# A minibinder against the loops of PilZ

The target is a Methylobacterium protein annotated as type IV pilus assembly PilZ, and the sequence used here may be one domain of it. The site consists mostly of loops, which offer two phenylalanines, exposed backbone and a few charged side chains to an 81-residue helical binder.

Target sequence: MPIERRARPRAETDLTGRIVPNFGRPVGCRVLDRSPGGAQLRVNSVFGLPETFMLEIPQTEERISARVVWRSAGNLGVVLDEPARPSM

Starting binder: MRRLIKKLILAHYESLKKKYPSEEEAIQAFSNVGDSINRLKNRLLRRKGASSGKAVRLVKMILEVFGDVKDEIIERYEAKQ

Computed backbone of the complex, before any changes:
Amino acid sequence: MPIERRARPRAETDLTGRIVPNFGRPVGCRVLDRSPGGAQLRVNSVFGLPETFMLEIPQTEERISARVVWRSAGNLGVVLDEPARPSM
Amino acid sequence: MRRLIKKLILAHYESLKKKYPSEEEAIQAFSNVGDSINRLKNRLLRRKGASSGKAVRLVKMILEVFGDVKDEIIERYEAKQ
């Protein structure tokens, strides 16, 4: 790279995800962008999706608690959080 | 008891359909109620000591029925498109 500046986000993430809600059936999704604290998801059917769910990503073997922070068209922005457990 | 709970949940959904200008919005409002019930379940699970398993089991059953109704509503709505 002749320049140090990198302006391209990871726009072509091709991860298959599964939205596992606390109630109702799982919904398939695409993970368009993934960071340690968040993700952007693409879904085929956008209505009725819950505020919180478990995001499963088989390719990376991840299971992560997620909370929706915005919705637009077929896309969701989520905050990802590890399950918190108190020390015994 | 499950049949009564399902009947009440369906009646709630029918009232939401009257309140909102589209069924899509009514479905979203319905899902938001389910989120509130799930938050109650999580609060009950966080209680220390010998917390009552009956209360947790009841709320889990209510959520299960709520999820079944949500799935039916969405399936029916999508079949009309």

The binder's helices 2 and 3 face two stretches of the target, P21 to R25 and N44 to E51. Each trial makes one or two substitutions in the parent sequence, meaning the best design so far, and is judged against it. All structures and effects on binding described here come from computer prediction, and none from a laboratory measurement.

## Helix 3 along the F23–R25 loop

Trial 1 makes the substitution D71N. The binder's D71 lies against the target's G24 and R25, forming a hydrogen bond to the backbone of R25 and a salt bridge to its side chain. The variant is expected to be a weaker binder. Its placement on the target is uncertain, but asparagine keeps the size of aspartate without the charge, which suggests that the salt bridge matters.

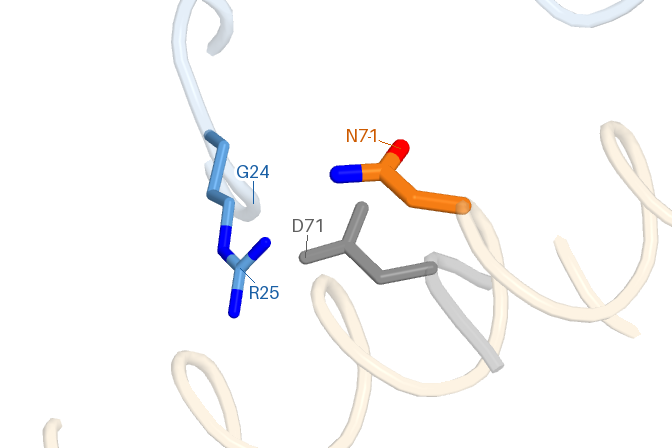
D71N beside the target's G24 and R25, with the old side chain gray, the new one orange and target residues blue. The close-ups each come from a single predicted structure, whose polar contacts are dashed; the description keeps to bonds found in a majority of the models.

In trial 2, F66L replaces a binder ring that rests against the target's F23. Predicted binding is about unchanged, and the parent sequence is kept. No dependable contacts emerge for the leucine, though a smaller hydrophobic side chain may be enough here.

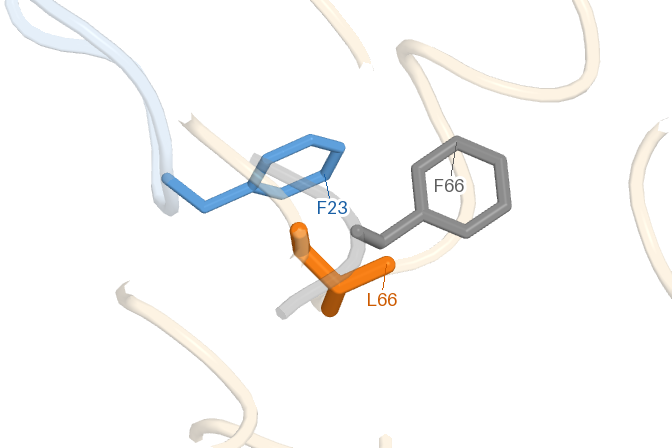
F66L next to the target's F23.

Trial 3 puts a hydrocarbon in place of the aspartate paired with the target's R25, through D71I. This variant is expected to be a weaker binder. Its pose is unresolved, but isoleucine, like asparagine, cannot balance the arginine's charge, and it also lacks a hydrogen-bonding side chain.

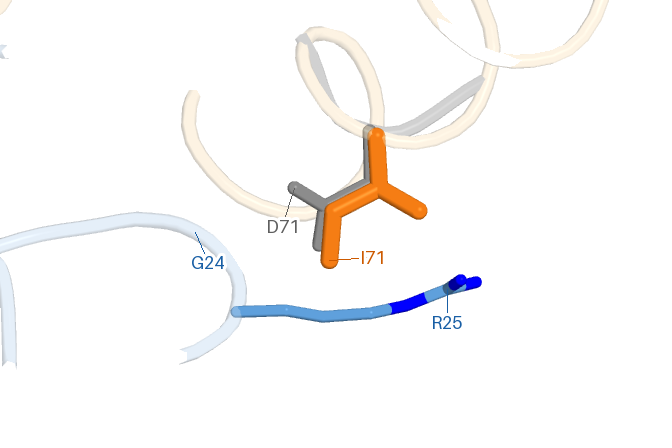
D71I, laid onto the parent's pose, with the target's G24 and R25.

## The middle of helix 2 and its neighbors on helix 3

Trial 4 combines G34P and R39Y. The binder's G34 only grazes the target's F23, and R39 has no lasting contact with the target. A weaker binder is expected, and no trustworthy arrangement of the complex emerges. Proline may disturb helix 2, although its effect cannot be separated from the tyrosine's.

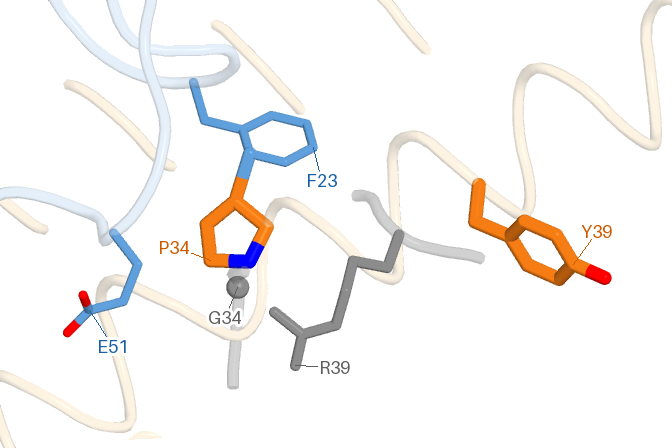
G34P and R39Y with the target's F23 and E51.

G67Q and K70Y come together in trial 5. The binder's G67 brushes the target's F23 and G24, while K70 lies against F23 and hydrogen-bonds to the backbone of both F23 and G48. The pair is expected to make a weaker binder. With the pose in doubt, either crowding at position 67 or loss of the lysine's hydrogen bonds could be responsible.

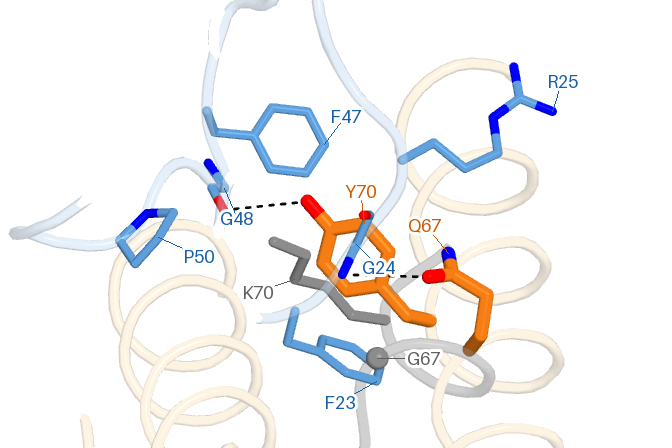
K70Y and G67Q among the target's F23, G24, R25, F47, G48 and P50.

Trial 6, D35G, removes a negative charge that sits close to the target's similarly charged E51. The result is expected to be a weaker binder, and it cannot be placed reliably. The starting contacts do not explain this, since losing a repulsion should help. Glycine's low preference for helices might offset any gain.

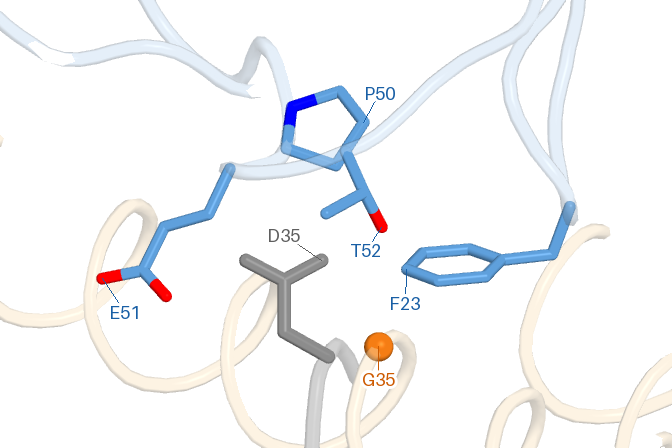
D35G near the target's F23, P50, E51 and T52.

Trial 7 pairs D35M, at that same position near E51, with K70V, at the lysine that bonds to the target's backbone. Here the expectation is a weaker binder, with no firm pose. Methionine suits a helix, but valine cannot make the lysine's hydrogen bonds, and either substitution could carry the cost.

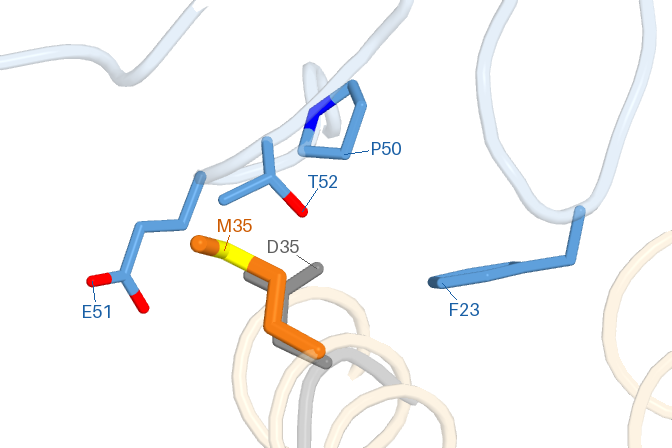
D35M, laid onto the parent's pose, near the target's F23, P50, E51 and T52.

In trial 8, L63F enlarges a binder side chain that leans on the target's F23. The variant is expected to bind more weakly. The ring's contacts are uncertain, but it may fit the space beside F23 less well than leucine does.

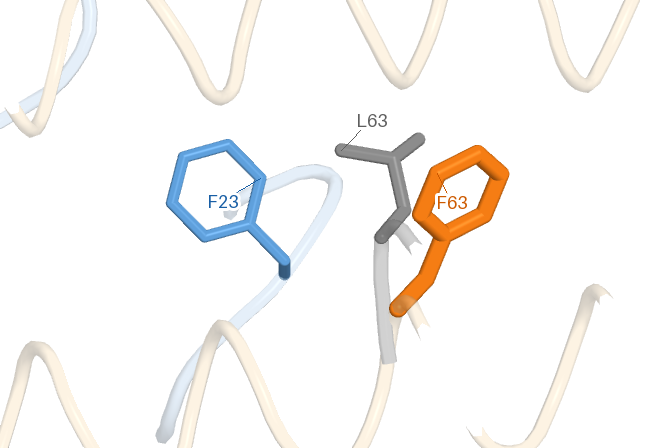
L63F beside the target's F23.

Trial 9 introduces I27P and D35Y. The binder's I27 touches the target's F47, and D35 is the acid near E51. This combination is expected to be a weaker binder, and its docking is unsettled. A proline could distort helix 2, but D35 has also been replaced in two other unfavorable variants, so neither substitution can be singled out.

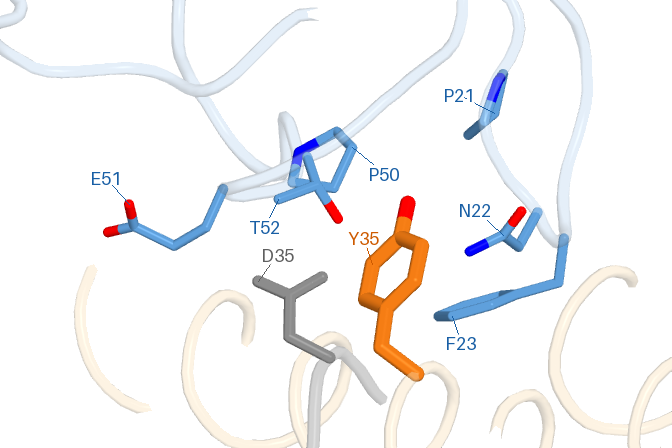
D35Y with the target's P21, N22, F23, P50, E51 and T52.

## Around the target's two phenylalanines

Trial 10 makes G34F alone, adding a ring where the binder's glycine just reaches the target's F23. A weaker binder is expected. No clear pose shows where the ring goes, but the target's loop may pass too close to helix 2 to leave room for it.

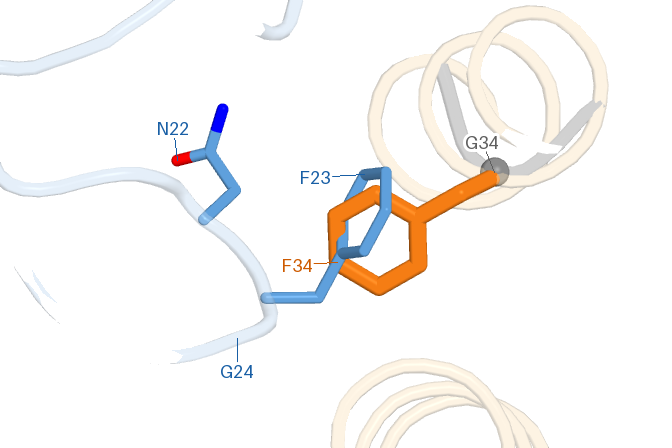
G34F, laid onto the parent's pose, with the target's N22, F23 and G24.

L63V, in trial 11, shortens the leucine that meets the target's F23. The variant is expected to be a weaker binder and lacks a reliable placement. Since both a larger and a smaller hydrophobic residue fare worse, leucine's particular reach and shape probably suit this position.

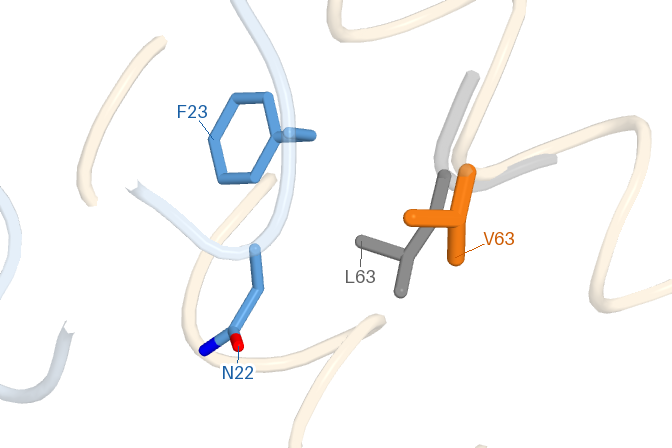
L63V near the target's N22 and F23.

Trial 12 joins G34S, at the glancing contact with the target's F23, to D71P, at the aspartate that engages G24 and R25. Together they are expected to give a weaker binder, whose contacts remain undetermined. Proline removes the charge, as the other substitutions at 71 do, and may also bend helix 3. The serine's share is unknown.

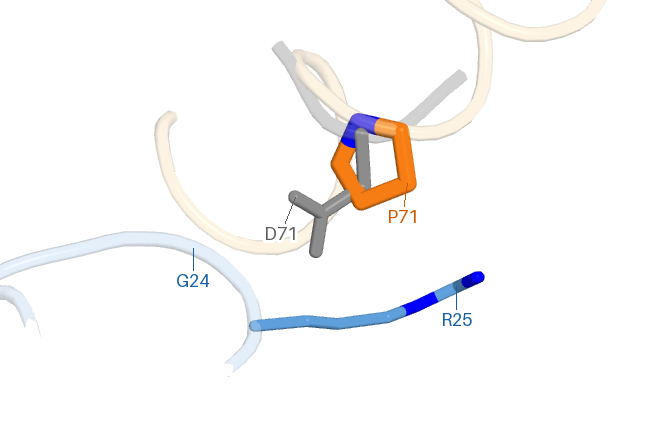
D71P, laid onto the parent's pose, beside the target's G24 and R25.

Trial 13 is Y77H, which changes a binder ring lying against the target's F47. The variant is expected to bind about as well as the parent sequence, which stays in place. Histidine may offer a similar flat surface, although the pose is too uncertain to confirm this.

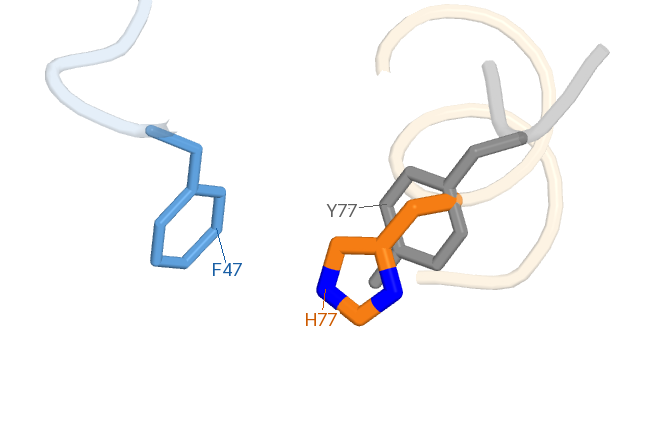
Y77H next to the target's F47.

In trial 14, E24W accompanies L63V. The binder's E24 contacts the target's F47, and L63 contacts F23. The double variant is expected to be a weaker binder, with no convincing pose. L63V is unfavorable by itself, so all that can be said of the tryptophan is that it does not rescue the design.

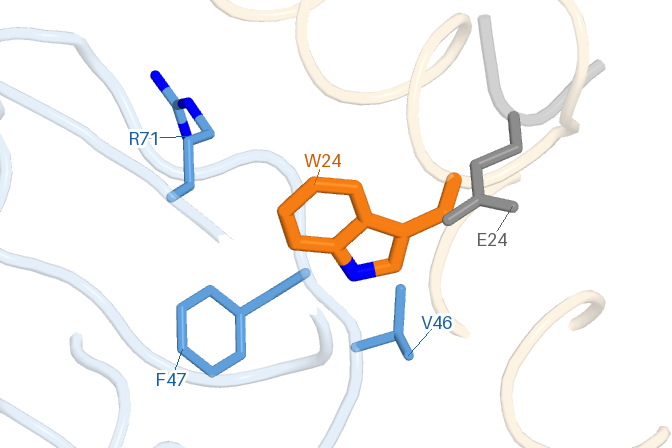
E24W with the target's V46, F47 and R71.

Trial 15 combines G34Y, at the glycine skirting the target's F23, with K70H, at the lysine that bonds to the backbone of F23 and G48. The prediction is for a weaker binder of uncertain placement. Tyrosine may crowd the loop as phenylalanine seems to, and histidine lacks lysine's reach, but the two effects cannot be told apart.

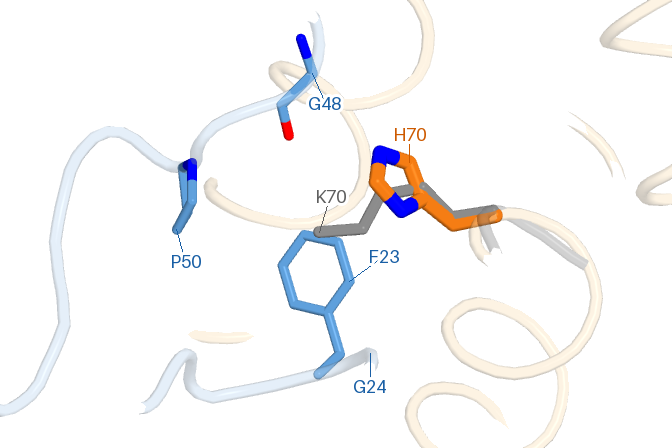
K70H, laid onto the parent's pose, among the target's F23, G24, G48 and P50.

## From G48 to the flanks of the site

Trial 16 makes S31I. The binder's S31, on helix 2, forms a hydrogen bond to the backbone of the target's G48. This variant is expected to be a far stronger binder, and it becomes the parent sequence.

The isoleucine now nestles against G48. The serine's hydrogen bond is gone, and so is the one from the binder's K70 to G48. Because glycine has no side chain, it leaves a patch of backbone that a hydrophobic group can cover closely. Burying that patch is probably worth more than the lost bonds, which have to compete with water.

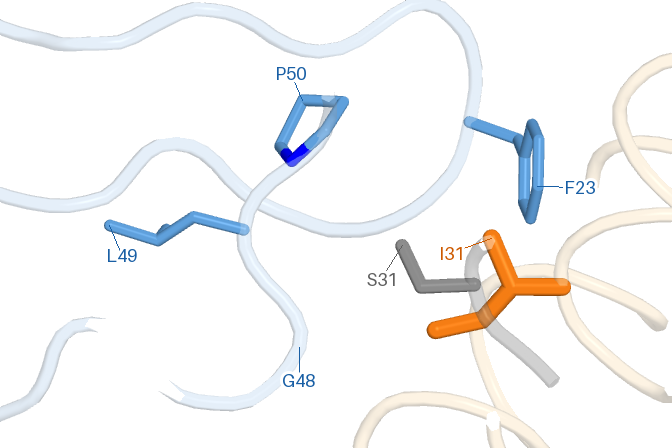
S31I with the target's F23, G48, L49 and P50.

Trial 17 adds N38F to the new parent sequence, in which the binder's N38 rests against the target's N22. The variant is expected to be neither a stronger nor a weaker binder, and the substitution is not carried forward. The phenylalanine also lies against N22, and the binder's D35 gains a hydrogen bond to that residue. This contact seems to accept either a polar or an aromatic side chain.

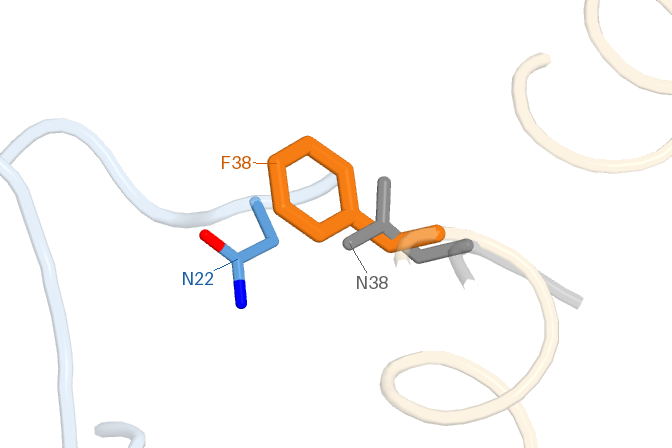
N38F beside the target's N22.

In trial 18, K70S shortens the lysine, which in this parent sequence lies along the target's F23 and hydrogen-bonds to its backbone. A far weaker binder is expected, and the complex no longer has a well-defined pose. Serine is probably too short either to cover the ring or to reach the backbone. This substitution isolates position 70, and it agrees with the paired trials that put tyrosine, valine or histidine there.

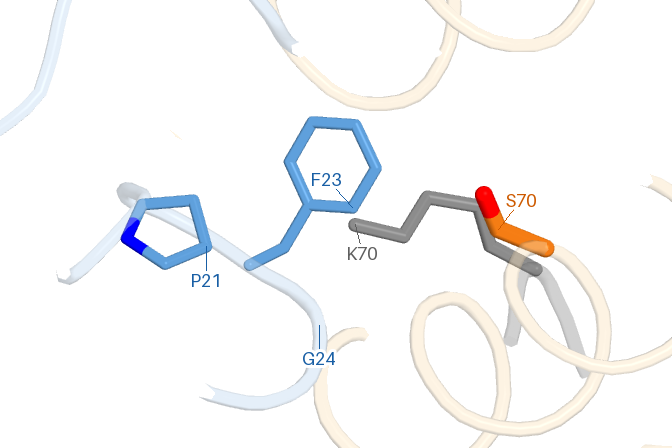
K70S with the target's P21, F23 and G24.

Trial 19 combines I27A and E75D. In the parent sequence, I27 touches the target's F47 and E75 forms a salt bridge with the target's R25. The variant is expected to be a stronger binder, and both substitutions are kept.

A27 still touches F47, and D75 retains the salt bridge. Elsewhere, the binder's E23 now meets F47, I31 extends its contact to P50, and D35 forms a hydrogen bond to N22, while E78 loses its hydrogen bond to S45. The shorter side chains may let the helices settle more snugly against the loops, but neither substitution can be credited alone.

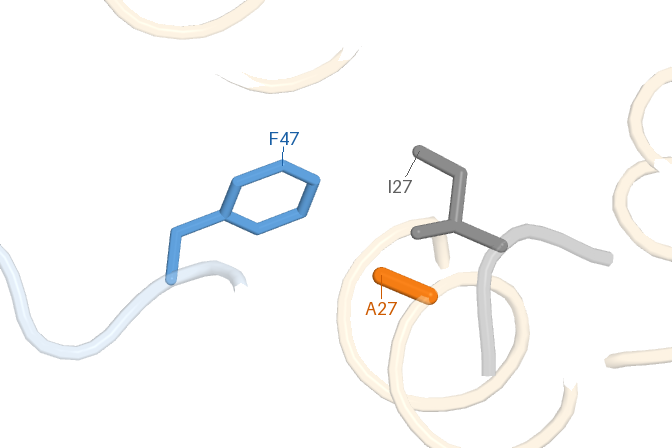
I27A next to the target's F47.

## The interface as a whole

The best design carries I27A, S31I and E75D. It is expected to be a far stronger binder than the starting design, and its interface is predicted with confidence.

Final binder: MRRLIKKLILAHYESLKKKYPSEEEAAQAFINVGDSINRLKNRLLRRKGASSGKAVRLVKMILEVFGDVKDEIIDRYEAKQ

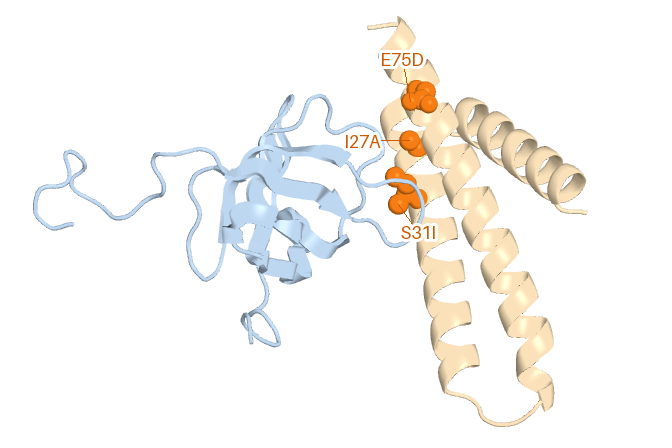
The final complex, with the target pale blue, the binder pale orange and the side chains that differ from the start as orange spheres.

The predictions favor a binder that encloses both of the target's phenylalanines and covers the backbone at G48. Isoleucine at binder position 31, lying over G48 and P50, gives the clearest gain. The target's F47 is surrounded by the binder's E23, E24, A27, I73, I74 and Y77. Alanine suffices at 27, at least alongside D75, and histidine at 77 makes little difference in the starting design.

At the target's F23, the predictions favor leucine at binder position 63 and lysine at 70, whose long chain meets the ring while it bonds to the backbone. Position 66 appears to tolerate phenylalanine or leucine. The target's R25 is best served by acids: D71 bonds to its backbone, and D75 supplies the salt bridge in the final design. D35 is worth keeping despite the nearby E51, since it can bond to the target's N22, while position 38 is more permissive.

The substitutions to avoid, by these predictions, are a short side chain at 70, a neutral one at 71, phenylalanine or valine at 63, glycine at 35 and a bulky ring at 34. Proline within the contacting helices also looks unfavorable, although it appears only in paired substitutions.